Fitting a nanobody to a helical face of a Lactobacillus helicase domain

A surface that mixes aromatic rings, small hydrophobic groups and charges poses a chemical problem: a binder must cover the oily parts while leaving the polar groups with partners or access to water. The target here is a helicase C-terminal domain protein from Lactobacillus, and the binder is a nanobody. All structures and effects come from computational prediction, and none has been confirmed by experiment.

Target: MIKQIKQILDMKKPLLIFVPRIKELPAYEEYISSIFKASKIVSVYAGDKDRQAKVASFRKREIDILLTTTILERGVTFKHVQVIVIAADDPIYNTPSLVQIAGRVGRSADDRDGLVLFCYHKYTKSIREAMRQIRMMNR

Starting nanobody: EVQLVESGGGLVQTGDSLRLSCAASGSTSNILSMAWFRQAPGKQRELVARVFINDITNYADFAKVRFTISRDTAKQTVYLQMSSLRPEDTAVYYCAVLTPSGRYWGQGTQVTVSS

In silico complex, binder last:
């Protein structure tokens, strides 16, 4: 995970990191920001009063890494965004949600290579099936 | 829940070395970082050093030269090697562990450095 985050930041691409639960955002924000001190890192969740402003700042490239518990608003695109899912084996994630999260990766006509990384301790059926569906969508 | 057991504190003289140990037990699979903090009488608790699960370390400025943090992944144990101890290093030293669910603290171990 940390190696991939460094690679994305070195390429100056925006990074969207999914976290399973709102209560876990402070710990992951502290962990990542303590390693990547020069990067602007912000967390957002569905009931966040500042959600719209944070998402807008991320789209404008004013925020390097956005940690989120939610897919954010449908129909909003994030050009060139790379996606990491922390604890993708957490029961809160199922195949449809992992596929929907993976669909947030930003691609353009000039750059069709986007990173979707699932981080896990246990390779669950949900992860396996989500990866199968994602590969089919990219054919 | 994570339980933390600290050891290695004591009374030493200026210039001595001391090694602190902290063993983590319980739900340790999700540890993000392990750290040492200290609190002197009448002062706020301050970071001494921390080690992340990927072995990156952070040190407070006062600790960079004289102190070394390390961990034993197999034992889920973090160490603080302190060298060239000074009276101003006298404090209660606390082990801390960061997990996704929050930070956990040990009971603390007293380090006293006499002149």
């Amino acid at each position: 995970m940390i190696k991939q985050i460094k690679q994305i930041l070195d390429m100056k691409k925006p990074l969207l990191i999914f976290v399973p639960r709102i209560k876990e955002l402070p710990a992951y924000e502290e962990y990542i920001s303590s390693i990547f001190k020069a990067s602007k890192i912000v967390s957002v969740y569905a009931g966040d009063k500042d959600r719209q402003a944070k998402v807008a700042s991320f789209r404008k490239r004013e925020i390097d890494i956005l940690l989120t518990t939610t897919i954010l608003e449908r129909g909003v695109t994030f050009k060139h965004v790379q996606v990491i899912v922390i604890a993708a084996d957490d029961p809160i994630y199922n195949t449809p949600s992992l596929v929907q999260i993976a669909g947030r990766v930003g691609r353009s006509a000039d750059d069709r290579d986007g990173l979707v990384l699932f981080c896990y301790h246990k390779y669950t059926k949900s992860i396996r099936e989500a990866m199968r569906q994602i590969r089919m969508m990219n054919r | 829940e994570v339980q933390l057991v600290e050891s290695g504190g004591g009374l030493v003289q200026t210039g001595d070395s001391l090694r602190l140990s902290c063993a983590a037990s319980g739900s340790t699979s999700n540890i993000l970082s392990m750290a040492w903090f200290r609190q002197a009488p009448g002062k706020q608790r301050e970071l001494v050093a921390r080690v992340f699960i990927n072995d990156i370390t952070n040190y407070a400025d006062f600790a960079k030269v004289r102190f070394t943090i390390s961990r034993d992944t197999a034992k889920q144990t973090v160490y603080l090697q302190m060298s060239s101890l000074r009276p101003e290093d006298t404090a209660v030293y606390y082990c801390a562990v960061l997990t996704p669910s929050g930070r956990y603290w040990g009971q603390g171990t007293q380090v006293t450095v006499s002149s």

Residues are numbered sequentially along each chain, not by an antibody scheme. Much of the site is helical, including the target's Glu24, Ala27, Tyr28, Glu30, Tyr31, Ser34 and Ile35. At the start, the binder's Leu32, Phe52, Ile53, Leu98 and Pro100 lie against this face, while its Arg50 and Arg103 form salt bridges with the target's Glu30. Each trial makes replacements in the best design so far, called the template, and is compared with it.

1. What happens with methionine in place of Leu32 and leucine in place of Asn54? In CDR1, Leu32 rests against the target's Ala27, Tyr28 and Tyr31; in CDR2, Asn54 grazes the target's Ile2 and Ile35. The variant is predicted to bind about as tightly, and the template stays. Met32 covers the same three residues, suggesting that a flexible hydrophobic chain can stand in for leucine. Leu54 finds no lasting contact.

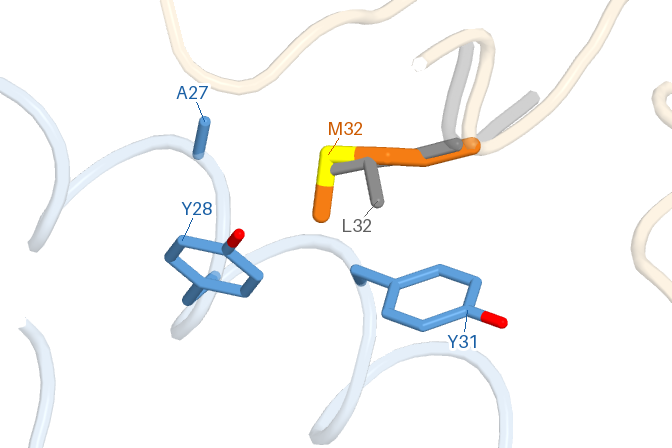
Methionine in place of Leu32 beside the target's Ala27, Tyr28 and Tyr31, with the old side chain gray, the new one orange and target residues blue. Here and below, any dashes link polar atoms that lie close in one sampled model; a bond that most other predictions lack is treated as absent in the text.

2. How does the binder fare with threonine in place of Ile53 and isoleucine in place of Pro100? Ile53 in CDR2 lies against the target's Tyr31, and Pro100 in CDR3 against its Glu24 and Tyr28. Predicted binding is much weaker. The variant cannot be placed reliably on the target, so there are no new contacts to read, and either replacement could be responsible.

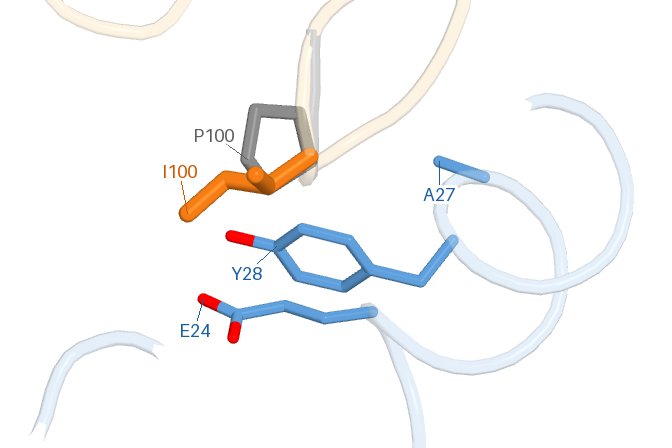
Isoleucine in place of Pro100, laid onto the template's pose, with the target's Glu24, Ala27 and Tyr28.

3. What follows from histidine in place of Ser29 and tyrosine in place of Leu98? Ser29 in CDR1 has no regular partner, while Leu98 in CDR3 touches the target's Ala27 and Glu30. This pair is predicted to bind far more weakly, with no dependable binding geometry. Tyrosine may be too bulky so close to the helix, although the histidine cannot be excluded as the cause.

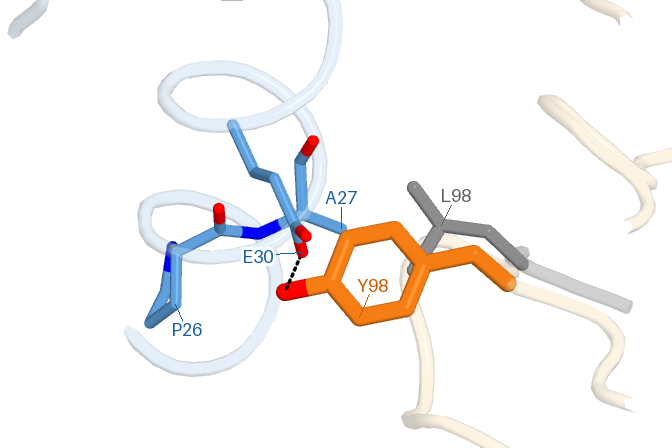
Tyrosine in place of Leu98, with the target's Pro26, Ala27 and Glu30.

4. What does aspartate in place of Pro100 do alone? The proline ring sits against the target's Glu24 and Tyr28. The design is predicted to bind much more weakly, and its position on the target becomes uncertain. Aspartate would bring a negative charge near Glu24, but the earlier isoleucine variant also suffered, so the broader cause may be losing proline's compact shape and its restraint on the loop.

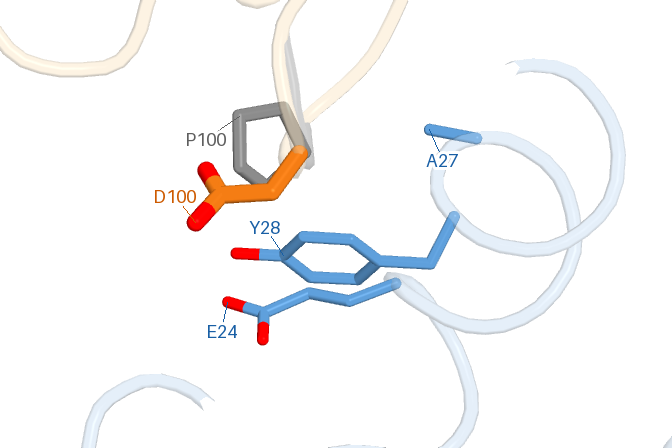
Aspartate in place of Pro100, overlaid on the template's pose, with the target's Glu24, Ala27 and Tyr28.

5. What comes of arginine in place of Pro100, together with methionine in place of Leu32? Both original residues touch the target's Tyr28, with the proline also meeting Glu24 and the leucine Ala27 and Tyr31. Binding is predicted to be far weaker, and no reliable arrangement emerges. Since Met32 was tolerated in trial 1, arginine is the likelier cause. A charge opposite to that of Glu24 apparently cannot make up for the missing proline.

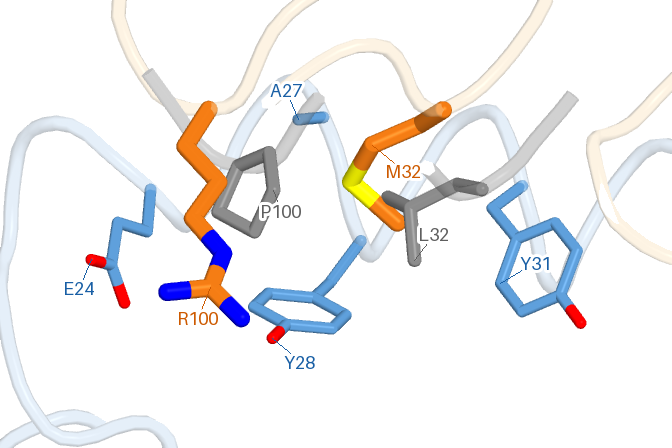
Arginine in place of Pro100 and methionine in place of Leu32, with the target's Glu24, Ala27, Tyr28 and Tyr31.

6. What is the effect of threonine in place of Leu32 and histidine in place of Arg50? Leu32 covers the target's Ala27 and both nearby tyrosines, and Arg50 in CDR2 pairs with its Glu30. The variant is predicted to bind much more weakly and cannot be positioned with confidence. Threonine offers less hydrophobic surface, and histidine is shorter and mostly uncharged, but their effects cannot be separated.

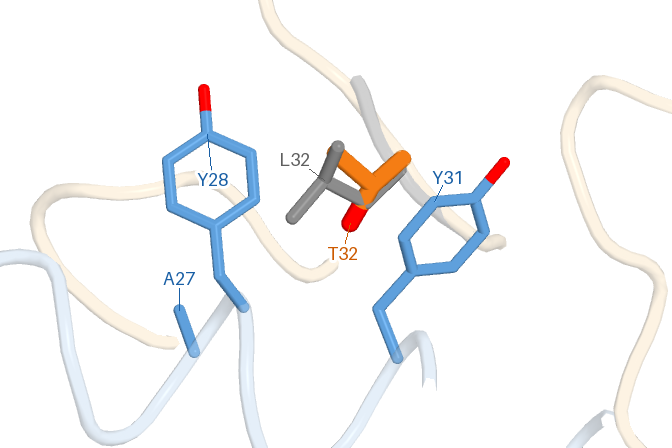
Threonine in place of Leu32, laid onto the template's pose, with the target's Ala27, Tyr28 and Tyr31.

7. How does isoleucine in place of Ser33 affect the interface? This CDR1 serine makes no consistent contact with the target. Predicted binding is essentially unchanged, so the template is retained. Ile33 reaches the target's Tyr31, but the binder's Arg50 loses its salt bridge to Glu30 and sits near the target's positively charged Lys37. The gain and the loss may cancel.

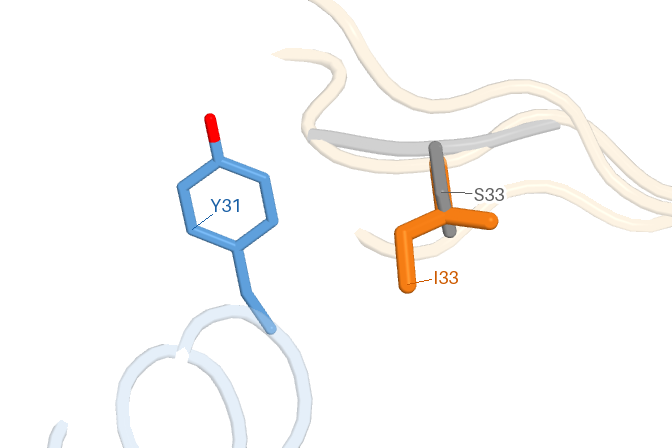
Isoleucine in place of Ser33, with the target's Tyr31.

8. What results from aspartate in place of Asn54? The asparagine only brushes the target's Ile2 and Ile35. This design is predicted to bind more tightly and becomes the template. Asp54 settles against Ile2 and forms a hydrogen bond with the target's Tyr31, while the binder's Ile56 gains contact with Ile35. A carboxylate is a stronger hydrogen-bond acceptor than an amide of similar size, which may help seat the loop.

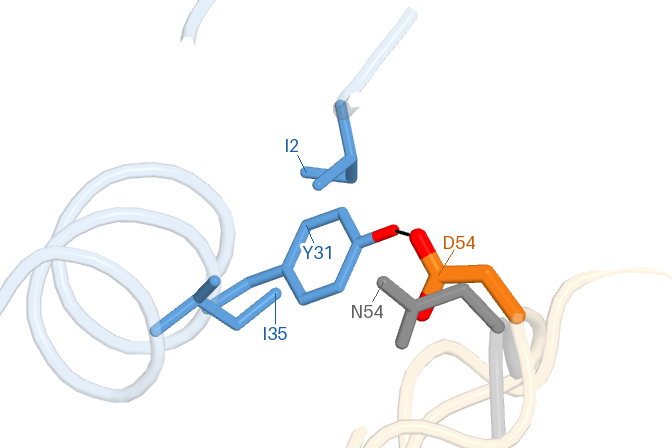
Aspartate in place of Asn54, with the target's Ile2, Tyr31 and Ile35.

9. What happens with aspartate in place of Ile53 and glutamine in place of Asn58, both in CDR2? Ile53 now just skims the target's Tyr31, and Asn58 lightly touches its Ser34 and Lys37. The pair is predicted to bind more tightly, and both replacements are carried forward. Asp53 lies against Tyr31 and hydrogen-bonds to it, the longer Gln58 bonds to the backbone of Ser34, and the binder's Asn30 bonds to the target's His121. These bonds seem to outweigh the loss of the binder's Leu32 contact with Ala27, its Ile56 contact with Ile35 and its Arg50 salt bridge with Glu30. Neither replacement can be credited alone.

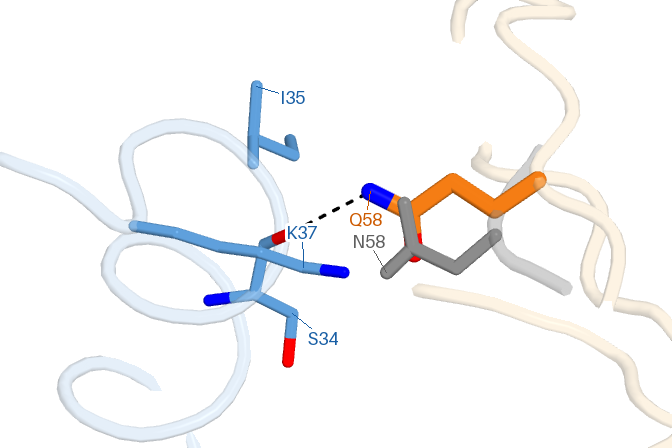
Glutamine in place of Asn58, with the target's Ser34, Ile35 and Lys37.

10. How do tyrosine in place of Gln58 and lysine in place of Arg103 perform? Gln58 bonds to the target's Ser34 backbone, and Arg103 in CDR3 pairs with its Glu30. The prediction is for much weaker binding. Lys103 keeps the salt bridge, whereas Tyr58 trades the backbone bond for contact with the target's Lys37. That trade is the likelier cause, even though the binder's Arg50 gains a hydrogen bond to Ser34.

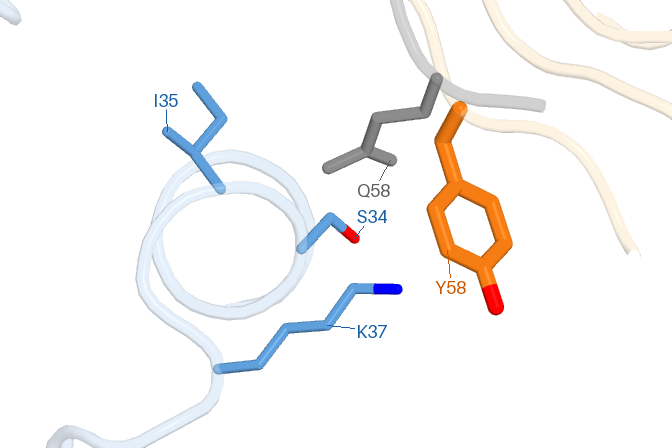
Tyrosine in place of Gln58, with the target's Ser34, Ile35 and Lys37.

11. What difference does glutamate in place of Asp53 make? The aspartate both leans on the target's Tyr31 and hydrogen-bonds to it. The variant is predicted to bind more weakly. Glu53 hardly meets the tyrosine, although the binder's Leu32 recovers contact with Ala27. The charge is unchanged, so the extra methylene probably carries the carboxylate out of bonding position.

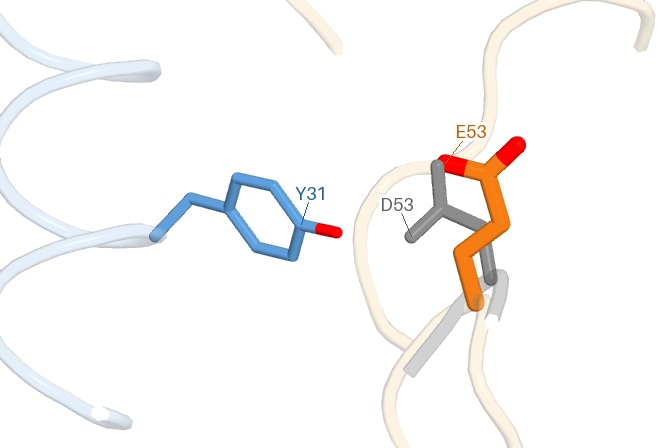
Glutamate in place of Asp53, with the target's Tyr31.

12. What follows from tyrosine in place of Phe52 and tyrosine in place of Ile56? In CDR2, Phe52 spans the target's Tyr31, Ser34 and Ile35, while Ile56 grazes its Ile2. Predicted binding is weaker. Tyr52 keeps contact with Tyr31 and Ile35 and hydrogen-bonds to Ser34, while Tyr56 has no stable partner. These modest changes do not clearly explain the decline.

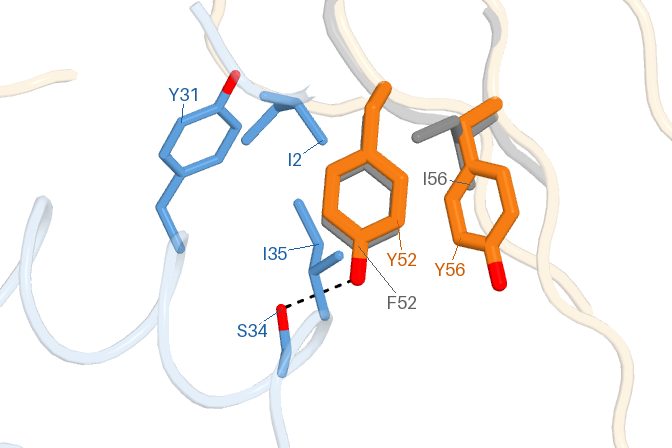
Tyrosines in place of Phe52 and Ile56, with the target's Ile2, Tyr31, Ser34 and Ile35.

13. What does valine in place of Leu32 do? In this template the leucine nestles against the target's Tyr28 and Tyr31. The design is predicted to bind far more weakly, with no trustworthy placement. Valine is hydrophobic too, but it is shorter and branches next to the backbone. Given the tolerance of methionine and the result with threonine, reach seems to matter here.

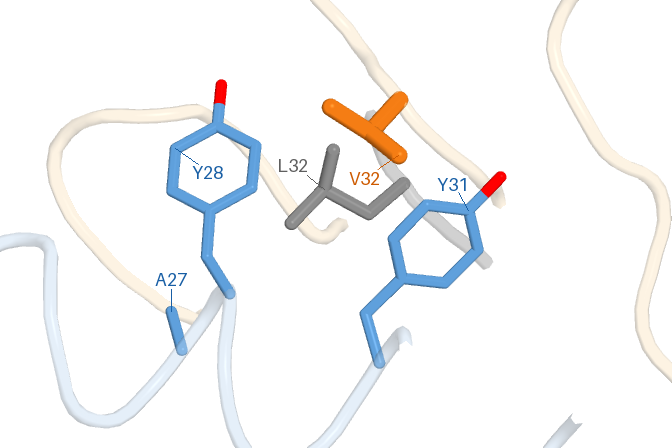
Valine in place of Leu32, with the target's Ala27, Tyr28 and Tyr31.

14. How does the binder respond to histidine in place of Ser29 and phenylalanine in place of Gln58? Ser29 now brushes the target's His121, and Gln58 bonds to its Ser34 backbone. The variant is predicted to bind much more weakly, and its orientation is unresolved. Phenylalanine's ring cannot make glutamine's hydrogen bond, echoing trial 10, but His29 also appeared in trial 3, so both remain suspects.

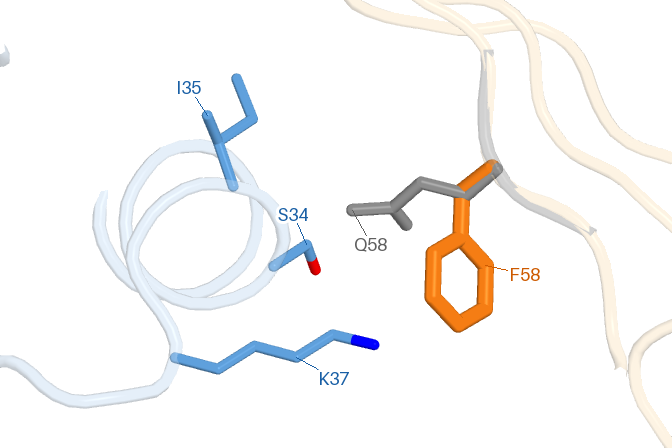
Phenylalanine in place of Gln58, overlaid on the template's pose, with the target's Ser34, Ile35 and Lys37.

15. What comes of isoleucine in place of Ser33 with glutamate in place of Asp54? Ser33 still lacks a partner, and Asp54 now simply rests against the target's Ile2. The combination is predicted to bind more tightly and becomes the template. Ile33 meets Tyr31, and Glu54 keeps the Ile2 contact. Elsewhere in the binder, Ile56 regains Ile35, Leu98 loses a contact with Tyr31, and Arg50 bonds to Ser34 while lying near the like-charged Lys37. Ile33 alone was neutral earlier, when Arg50 still had a salt bridge to lose, so the gain could come from either replacement or both.

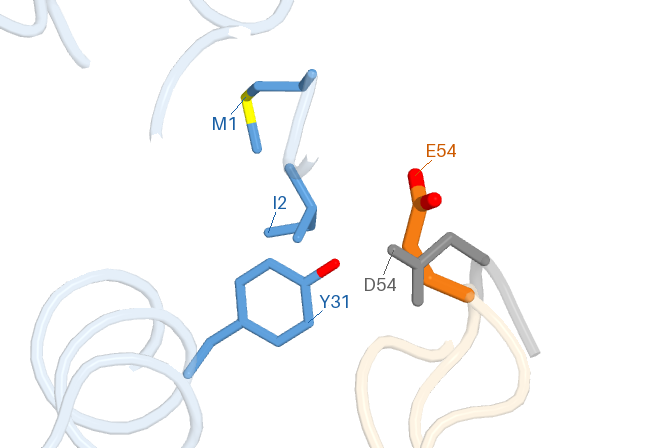
Glutamate in place of Asp54, with the target's Met1, Ile2 and Tyr31.

16. What is the effect of aspartate in place of Leu32 and phenylalanine in place of Pro100? Leu32 touches the target's Tyr28 and Tyr31, and Pro100 its Glu24 and Tyr28. Binding is predicted to be far weaker, and the complex has no well-defined arrangement. Putting a charge against aromatic rings and removing the proline could each be enough.

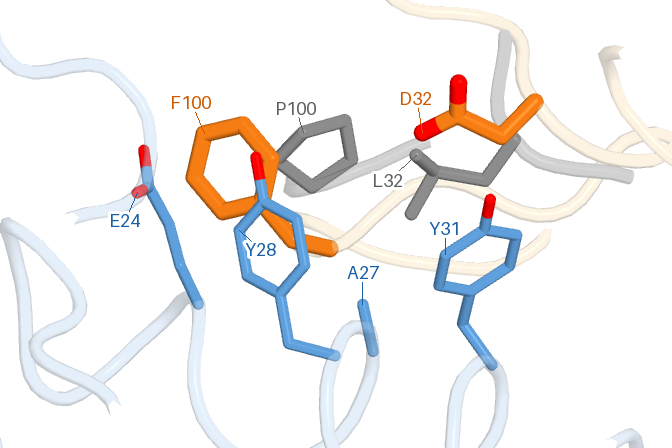
Phenylalanine in place of Pro100 and aspartate in place of Leu32, laid onto the template's pose, with the target's Glu24, Ala27, Tyr28 and Tyr31.

17. What happens with glutamine in place of Arg50 and lysine in place of Arg103? Arg50 bonds to the target's Ser34 close to Lys37, and Arg103 pairs with its Glu30. The variant is predicted to bind about equally well, and the template stands. Gln50 only grazes Ser34, perhaps offsetting a lost bond with relief from charge repulsion, and the binder's Leu98 regains Tyr31. Lys103 again keeps the salt bridge, which strengthens the case against Tyr58 in trial 10.

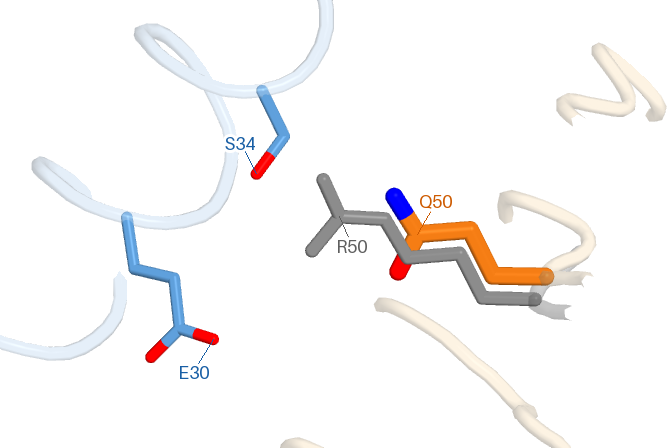
Glutamine in place of Arg50, with the target's Glu30 and Ser34.

The best design is the template from trial 15, which differs from the start by Ile33, Asp53, Glu54 and Gln58. It is predicted to bind far more tightly than the starting nanobody, with a confidently modelled interface.

Final nanobody: EVQLVESGGGLVQTGDSLRLSCAASGSTSNILIMAWFRQAPGKQRELVARVFDEDITQYADFAKVRFTISRDTAKQTVYLQMSSLRPEDTAVYYCAVLTPSGRYWGQGTQVTVSS

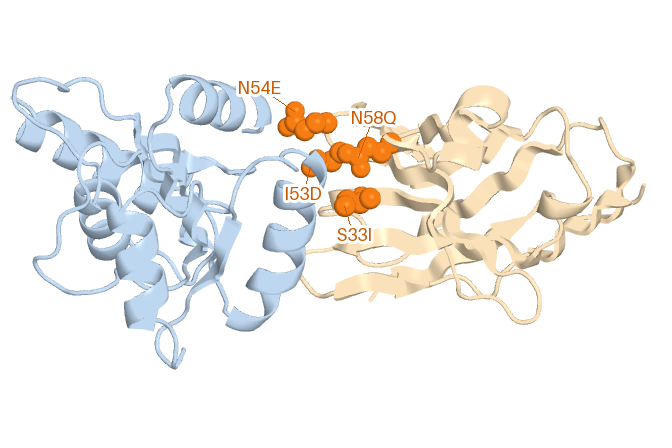
The whole final complex, with the target pale blue, the binder pale orange and the side chains that differ from the start as orange spheres.

The predictions favor a binder that surrounds the target's Tyr31 with hydrophobic side chains and a well-placed hydrogen bond. That means leucine or methionine at binder position 32, phenylalanine at 52 and aspartate at 53, with isoleucine at 33 as an optional extra contact. Around this core they favor an acidic residue at 54 beside the target's Ile2, and glutamine at 58 to reach the Ser34 backbone. In CDR3, they support keeping Leu98 against Ala27 and Glu30, Pro100 against Glu24 and Tyr28, and arginine or lysine at 103 to pair with Glu30. Position 50 appears not to need its charge in the final setting.

The clearest things to avoid, by these predictions, are losing Pro100, shortening Leu32 and lengthening Asp53. Aromatic replacements at 29, 50, 52, 56, 58 and 98 also accompany weaker predicted binding, though each was tested only alongside another change.